The target is limonene-1,2-epoxide hydrolase, with the sequence: MTNNKRTIQKYMEGFRETDREKIQSCLTDDVEWEIPGLFHSRGRAAFNNHIVDPGFAGNPIISVTRMTEENDVVIAEGTVLATREDGTSLPLAFCDVFELENGKIRRLTSYLMETGKPASCSGV

The starting binder is a nanobody, numbered sequentially along its chain: QVQLQESGGGLVQAGGSLRLSCAASGSTSNIYLMGWYRQAPGKEREFVAAISSDGSTIYRDSVKGRFTISRDNAKNTVYLQMNSLKPEDTAVYYCAALSISPYARGDYWGQGTQVTVSS

Computed backbone of the complex, before any changes:
């Protein structure tokens, strides 16, 4: 497993645990996060504001199904089961494009979509 | 939680103007997109306009050039300036806010404000 993939594993574990320090340790100072055409943030502090969504409870159940790497780009695919404050489930599929610099995430491009509820619950 | 409060709806003659406001309160740091949807009686809710936290805007084609969305970041408030109103713009207008984290996304909705455009 490459150093870049180890960084992404640590980053994902940080989200599974809601461990802000672990997540932050995986990021460059000037990390960028983009949702194409809609959203762009800069810096670790801005990223930290998004680690926990106020409408959700508990820790997300994250399954990374594949990581693909070329040069300093890692693409991680997977699923999430997140629980809303009202107890309902939000099943998601993701494709995250990570650009790394010296083993830390410099840029994240997120593709995140909601999937069907019953199938996603059974997959975690 | 995030709470959204709309204001500025009412009755107006065709060709007239209205300005809607939506104030967001509560835990708003995750909100990346705020905007407006509308629902006329017997129809599905439809997208109207949205503004991202960086100021980028998106409009439904049928309102481009007539409606302008804007944001006051200090007040966490978005505005919808509606000009050249037509009877077909009659609807309940809902403020919506979208939040995202890398592995969650939330939808938040206001109670709605009625806009009625008479001939």
């Amino acid at each position: 497993m490459t150093n870049n993939k180890r960084t992404i594993q640590k980053y994902m574990e940080g989200f599974r645990e809601t461990d802000r320090e672990k997540i932050q340790s995986c990021l460059t100072d000037d990390v960028e996060w983009e949702i194409p055409g809609l959203f762009h943030s800069r810096g670790r502090a801005a990223f930290n504001n998004h680690i926990v969504d106020p409408g959700f409870a508990g820790n997300p159940i994250i399954s990374v199904t594949r990581m693909t790497e070329e040069n300093d780009v890692v693409i991680a695919e997977g699923t999430v089961l997140a629980t809303r404050e009202d107890g309902t489930s939000l099943p998601l599929a993701f494709c995250d494009v990570f650009e790394l610099e010296n083993g830390k995430i410099r840029r994240l491009t997120s593709y995140l979509m909601e999937t069907g509820k019953p199938a996603s619950c059974s997959g975690v | 939680q995030v709470q959204l409060q709309e204001s500025g709806g009412g009755l107006v003659q065709a060709g007239g103007s209205l300005r809607l406001s939506c104030a967001a309160s509560g835990s708003t740091s995750n909100i990346y997109l705020m905007g407006w949807y509308r629902q006329a009686p017997g129809k599905e809710r439809e997208f109207v306009a949205a503004i991202s936290s960086d100021g980028s805007t998106i409009y439904r084609d049928s309102v481009k050039g007539r409606f302008t969305i804007s944001r006051d970041n200090a007040k966490n408030t978005v505005y919808l300036q509606m000009n050249s109103l037509k009877p077909e713009d009659t609807a309940v207008y809902y403020c919506a806010a979208l939040s995202i984290s890398p592995y969650a996304r939330g939808d938040y909705w206001g109670q709605g404000t009625q806009v009625t455009v008479s001939s």

All structures and binding outcomes described here come from computational prediction, and none has been measured.

## Round 1: I100H

Variant I100H shows a loss of predicted affinity. In the parent sequence, I100 of the binder's CDR3 rests against the target's strand residues W33 and I35, while its backbone forms a hydrogen bond with target H50. The histidine variant cannot be placed reliably, so its contacts are unknown, but a polar imidazole plausibly suits this hydrophobic patch less well than an aliphatic chain. I100 is retained.

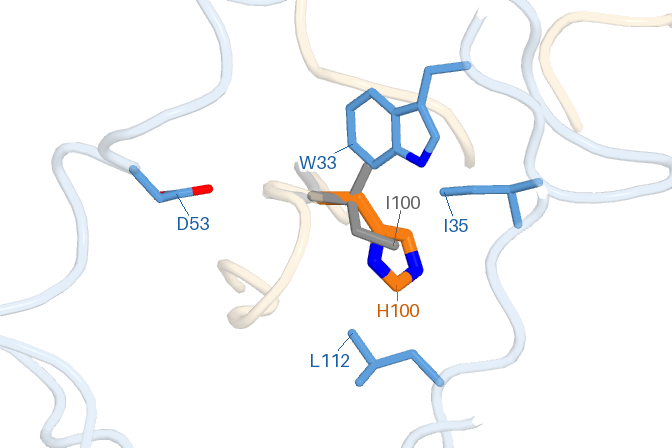
I100H, with the old side chain in gray, the new one in orange, and target residues W33, I35, D53 and L112 in blue. In every panel, a dashed line is a polar contact in that particular model; the description keeps to bonds found in a majority of the models.

## Round 2: S52A

The S52A variant should, by prediction, bind about as well as the parent sequence. Binder S52, in CDR2, has no consistent contact with the target, and alanine only grazes target L38. The hydroxyl therefore appears to contribute little, and the substitution is not adopted.

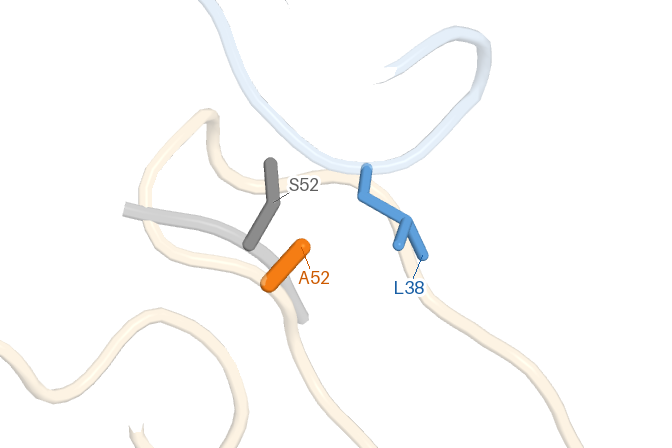
S52A in the binder, shown with target L38.

## Round 3: Y103W

The binder receives the substitution Y103W, and the predicted outcome is a steep decline in binding. Y103 of CDR3 occupies a pocket formed by the target's helical Y11, M12 and F15 and its strand residues I62, V80 and F94, and it hydrogen-bonds to target D96. With tryptophan, no dependable binding mode emerges. The indole is probably too bulky for this pocket, and it lacks the phenolic hydroxyl. Tyrosine stays.

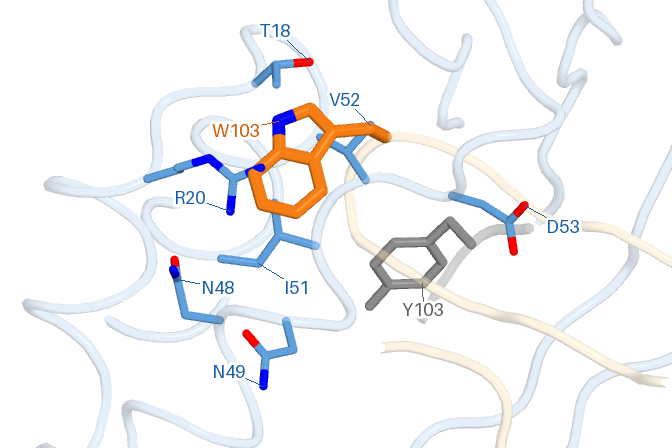
Y103W overlaid on the parent pose, with target T18, R20, N49, I51 and D53.

## Round 4: N30R

The N30R variant is predicted to bind the target worse. N30, in the binder's CDR1, lies against target H50 and P54 and hydrogen-bonds to the backbone of target V52. The arginine variant has no well-defined placement. A long, charged side chain may be hard to accommodate where a compact amide approaches the target's main chain, and the parent sequence stands.

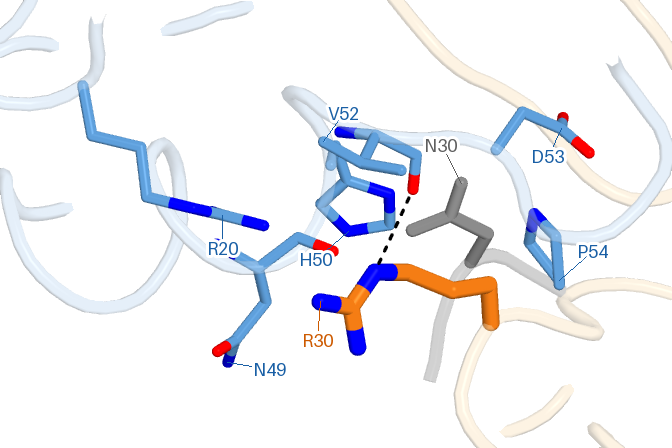
N30R beside target N49, H50, V52, D53 and P54.

## Round 5: Y103T

Y103T likely makes a far poorer binder than the parent sequence, according to the prediction. The variant's orientation on the target is unresolved. Threonine keeps a hydroxyl, but it is presumably too short either to reach target D96 or to fill the hydrophobic space around the tyrosine ring. The substitution is discarded.

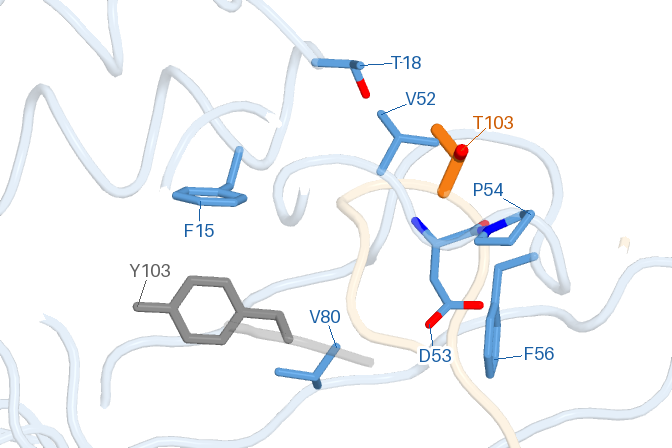
Y103T superimposed on the parent pose, with target F15, V52, D53, F56 and V80.

## Round 6: R105N

R105N is expected to weaken binding severely. The binder's R105, in CDR3, leans on target L112, and the asparagine variant yields no trustworthy complex. Arginine's long aliphatic stem may offer the leucine a surface that asparagine cannot, although this modest contact does not account for so large a loss. R105 is kept.

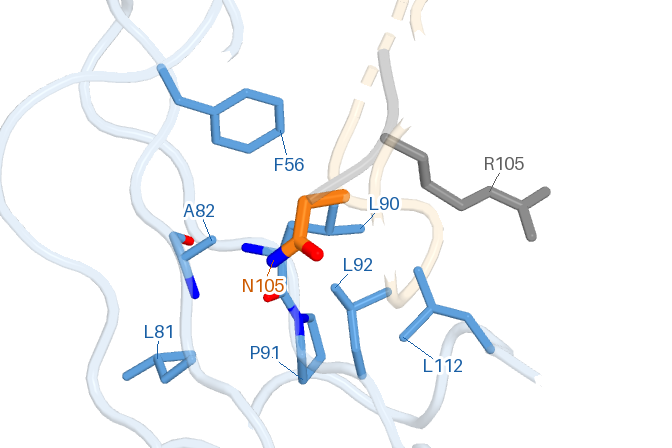
R105N laid onto the parent pose, with target F56, A82, L90, L92 and L112.

## Round 7: A104K

Variant A104K brings a drop in predicted affinity. A104 of CDR3 touches F56 in a target loop, whereas the position of the lysine variant is uncertain. One reasonable inference is that a charged amine is costly to bury beside this aromatic residue. The parent sequence is unchanged.

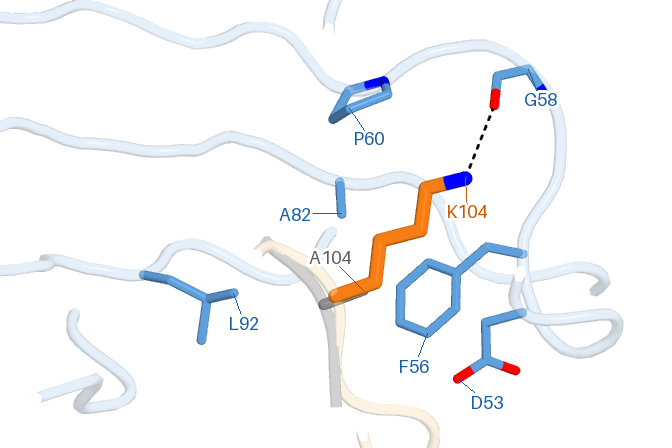
A104K among target D53, F56, P60, A82 and L92.

## Round 8: Y103L

The Y103L variant should bind far less tightly than the parent sequence, as modelled. No reliable arrangement replaces the one in which tyrosine fills the target pocket. Leucine is hydrophobic, but it is shorter, lacks a flat ring and offers no side-chain hydrogen bond to target D96. Hydrophobicity alone thus seems insufficient, and the variant is set aside.

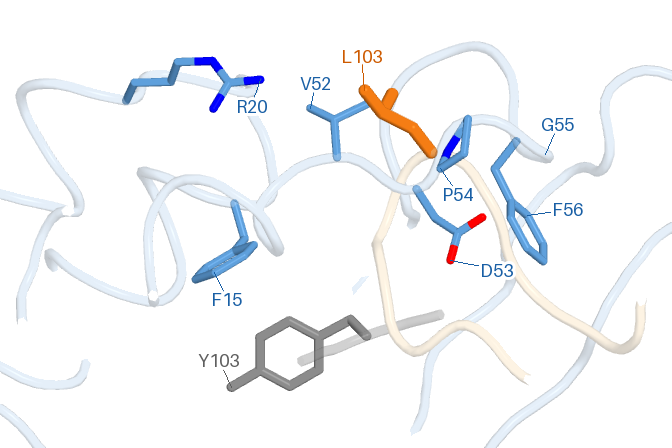
Y103L overlaid on the parent pose, with target F15, V52, D53, P54 and F56.

## Round 9: A104Y

The substitution A104Y is made in the binder, and the computed outcome is an improvement in binding. Where alanine meets only target F56, tyrosine also reaches target D53, P60 and A82. Contacts appear elsewhere too: binder Y32 hydrogen-bonds to the backbone of target L38, binder L98 settles against that leucine, and binder S101 hydrogen-bonds to the backbone of target H50.

The ring probably fills space that alanine leaves empty along the target loop. Since lysine fares worse here, the benefit seems to require a broad, uncharged surface as well as length. The A104Y variant becomes the parent sequence.

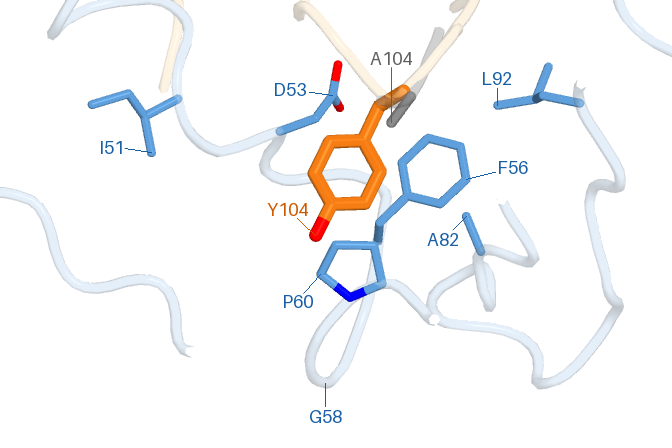
A104Y with target D53, F56, P60, A82 and L92.

## Round 10: S29T

The S29T variant is modelled to bind about as well as the new parent sequence. S29 of CDR1 brushes target N49, and threonine adds only a faint contact with target H50. Binder R105 gains a hydrogen bond to the backbone of target L112, while binder Y32 and L98 lose their packing against target F39 and L38, respectively. These shifts may offset one another, and serine remains.

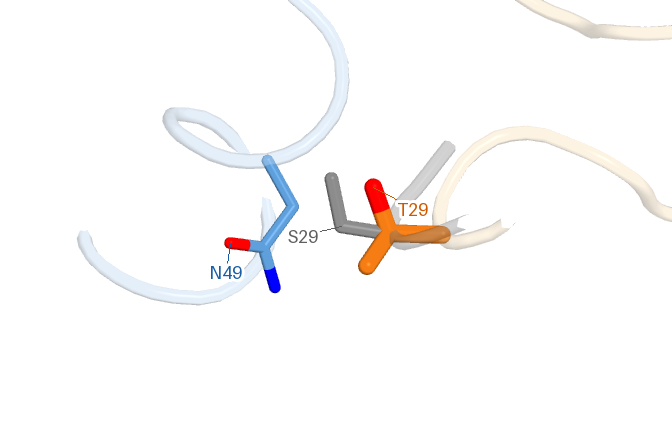
S29T next to target N49.

## Round 11: L33I

With L33I, the binder is likely on par with the parent sequence in predicted affinity. In CDR1, isoleucine turns a marginal contact with target L38 into fuller packing, but binder N30 no longer rests against target H50. Either aliphatic isomer appears adequate, and the substitution is not carried forward.

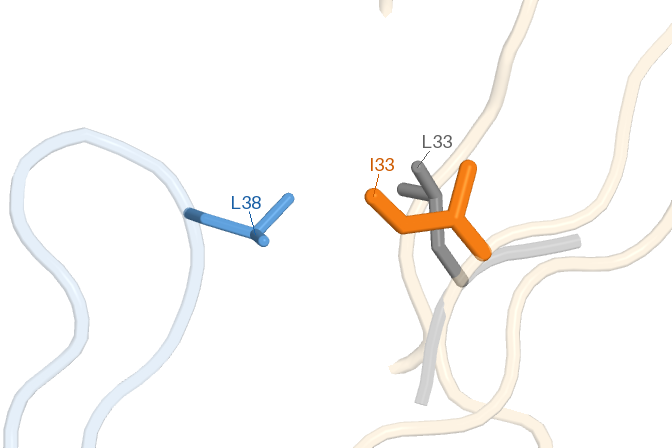
L33I alongside target L38.

## Round 12: Y103H

Y103H is expected to weaken binding. In the parent sequence, tyrosine still fills the hydrophobic pocket and both touches and hydrogen-bonds to target D96; the histidine variant cannot be positioned with confidence. Histidine is aromatic and can form hydrogen bonds, but it is smaller and more polar. Taken with tryptophan, threonine and leucine, it suggests that the pocket selects for tyrosine's particular combination of shape, reach and terminal hydroxyl. Y103 is preserved.

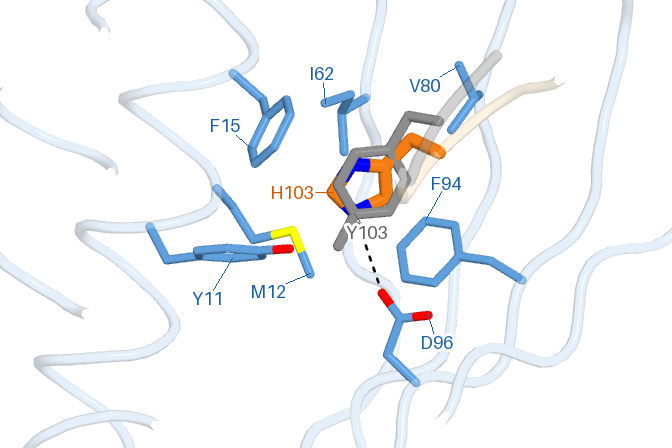
Y103H among target Y11, M12, F15, I62, V80, F94 and D96.

## Round 13: Y104G

Variant Y104G shows a large loss of predicted affinity and has no settled binding geometry. Glycine removes the ring that lies against target D53, F56, P60 and A82, and it may also loosen the CDR3 backbone next to binder Y103. The result supports the view that this space needs filling, and Y104 stays.

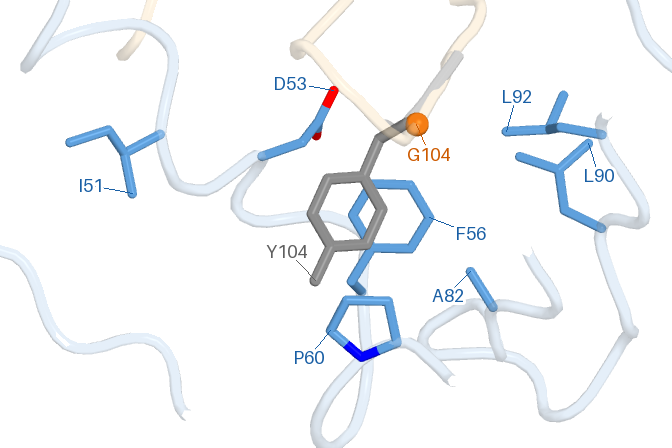
Y104G with target D53, F56, P60, A82 and L90.

## Round 14: N30S

The N30S variant should match the parent sequence in computed binding. At this stage, binder N30 contacts target H50 and hydrogen-bonds to target D53 and the V52 backbone. Serine only skims target N49, H50, V52, D53 and P54, and binder L98 loses its packing with target L38.

The contacts do not explain why these losses cost so little. The contrast with arginine suggests that compactness matters more here than the amide's hydrogen bonds. Asparagine is retained.

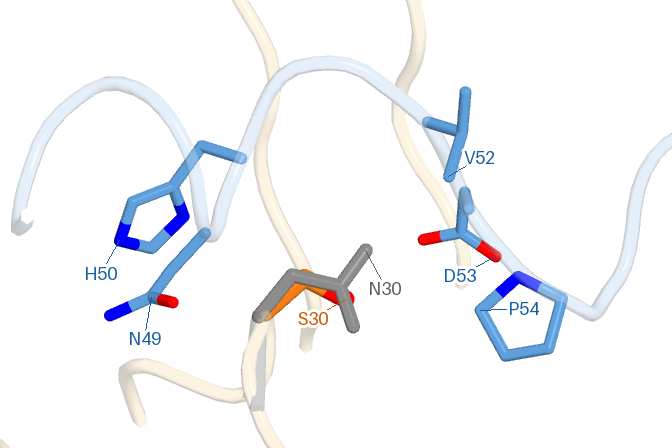
N30S near target N49, H50, V52, D53 and P54.

## Round 15: P102R

P102R is introduced into the binder, and the predicted result is a sharp decline in binding. P102 of CDR3 nestles among the rings of target F15, W33, F47 and H50, while the arginine variant gives no credible placement. A long, charged side chain is probably ill suited to this enclosure, and proline's constrained backbone may also help orient the neighbouring Y103. Proline is kept.

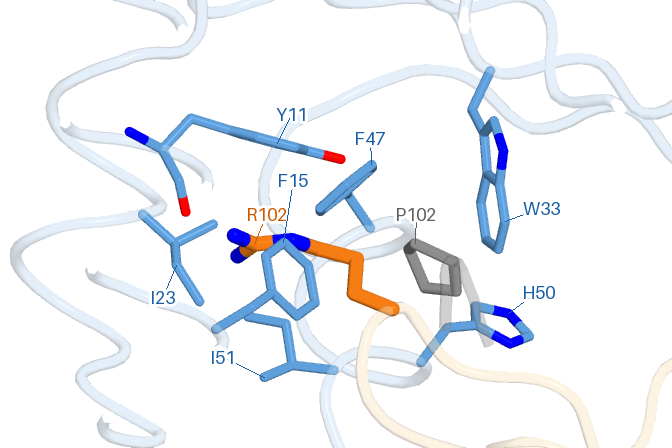
P102R superimposed on the parent pose, with target Y11, F15, W33, F47 and H50.

## Round 16: Y32D

The Y32D variant is predicted to bind about equally well. Y32 of CDR1 lies against target L38 and F39 and hydrogen-bonds to the L38 backbone. Aspartate keeps only the F39 contact, and binder N30 loses its hydrogen bond to target D53. Tolerance of so different a side chain implies that the ring contributes little net affinity. The parent sequence continues with tyrosine.

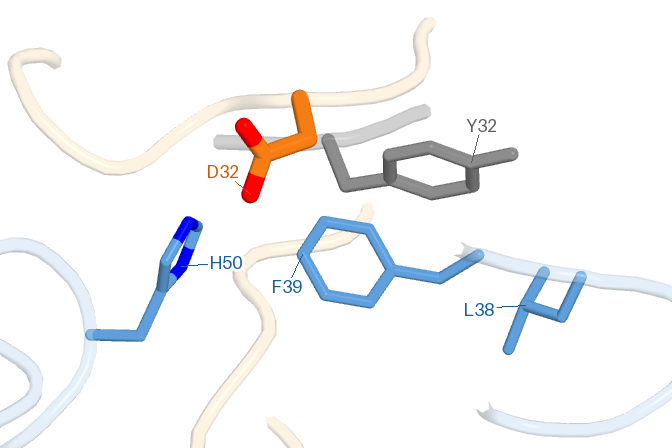
Y32D beside target L38, F39 and H50.

## Round 17: S101G

S101G likely makes a far better binder than the parent sequence, according to the prediction. S101 of CDR3 hydrogen-bonds to the backbone of target H50, whereas glycine makes only glancing contact with target W33, H50 and L112. The gains appear at nearby binder residues: Y103 acquires a hydrogen bond to target Y11, and Y104 now lies against target H50 and hydrogen-bonds to its backbone. Meanwhile, binder Y32 loses its hydrogen bond to target L38, and binder L98 and I100 lose their packing with target L38 and W33, respectively.

Glycine's small size and conformational freedom plausibly let CDR3 seat both tyrosines more favorably, outweighing those losses. S101G is carried forward.

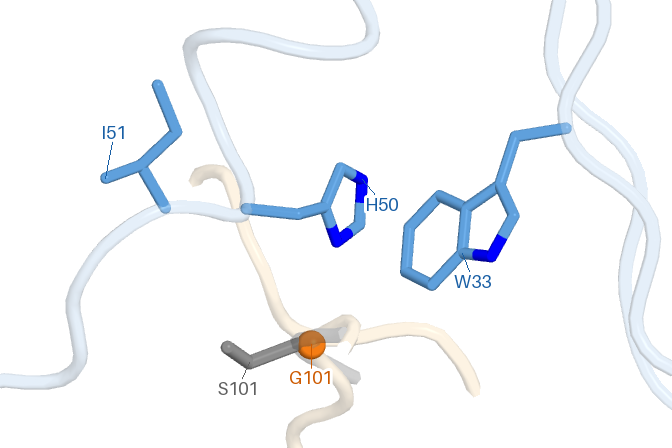
S101G with target W33, H50 and I51.

## The resulting design

The best design overall is S101G/A104Y, with the sequence: QVQLQESGGGLVQAGGSLRLSCAASGSTSNIYLMGWYRQAPGKEREFVAAISSDGSTIYRDSVKGRFTISRDNAKNTVYLQMNSLKPEDTAVYYCAALSIGPYYRGDYWGQGTQVTVSS

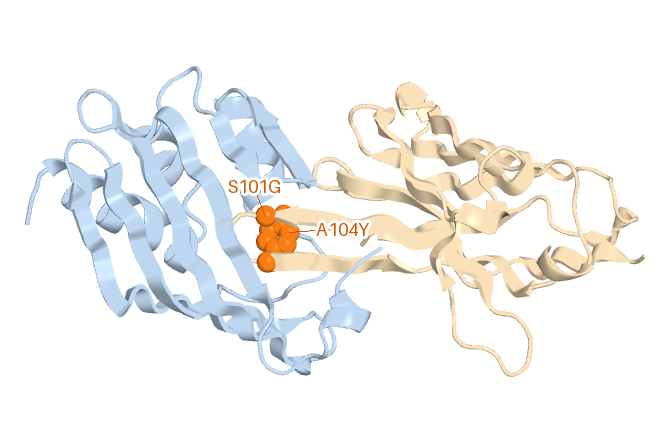
The final complex, with the target in pale blue, the binder in pale orange and the S101G/A104Y positions as orange spheres.

This design is predicted to bind far better than the starting nanobody, although its modelled interface is only moderately confident.

The predictions favor an interface carried by the binder's CDR3. Position 100 prefers hydrophobic isoleucine to histidine, and in the final design it meets target I35 and F39. Glycine is favored at 101, apparently for what it allows its neighbours to do, and proline at 102, among the target's aromatic rings. Position 103 prefers tyrosine to every alternative tried, combining hydrophobic packing with hydrogen bonds to target Y11 and D96. Position 104 benefits from a large, uncharged aromatic side chain, which finally lies along target H50, V52, D53 and F56. Arginine is favored over asparagine at 105, beside target L112. Binder S99 and Y108 also hydrogen-bond to target D53, but their importance is untested.

Outside CDR3, binder positions 29, 32, 33 and 52 accept the substitutions tried without predicted benefit, and position 30 tolerates a compact polar residue. The predictions argue against long, positively charged side chains at 30, 102 and 104, against replacing Y103, and against stripping the ring from 104 or shortening 105 to asparagine.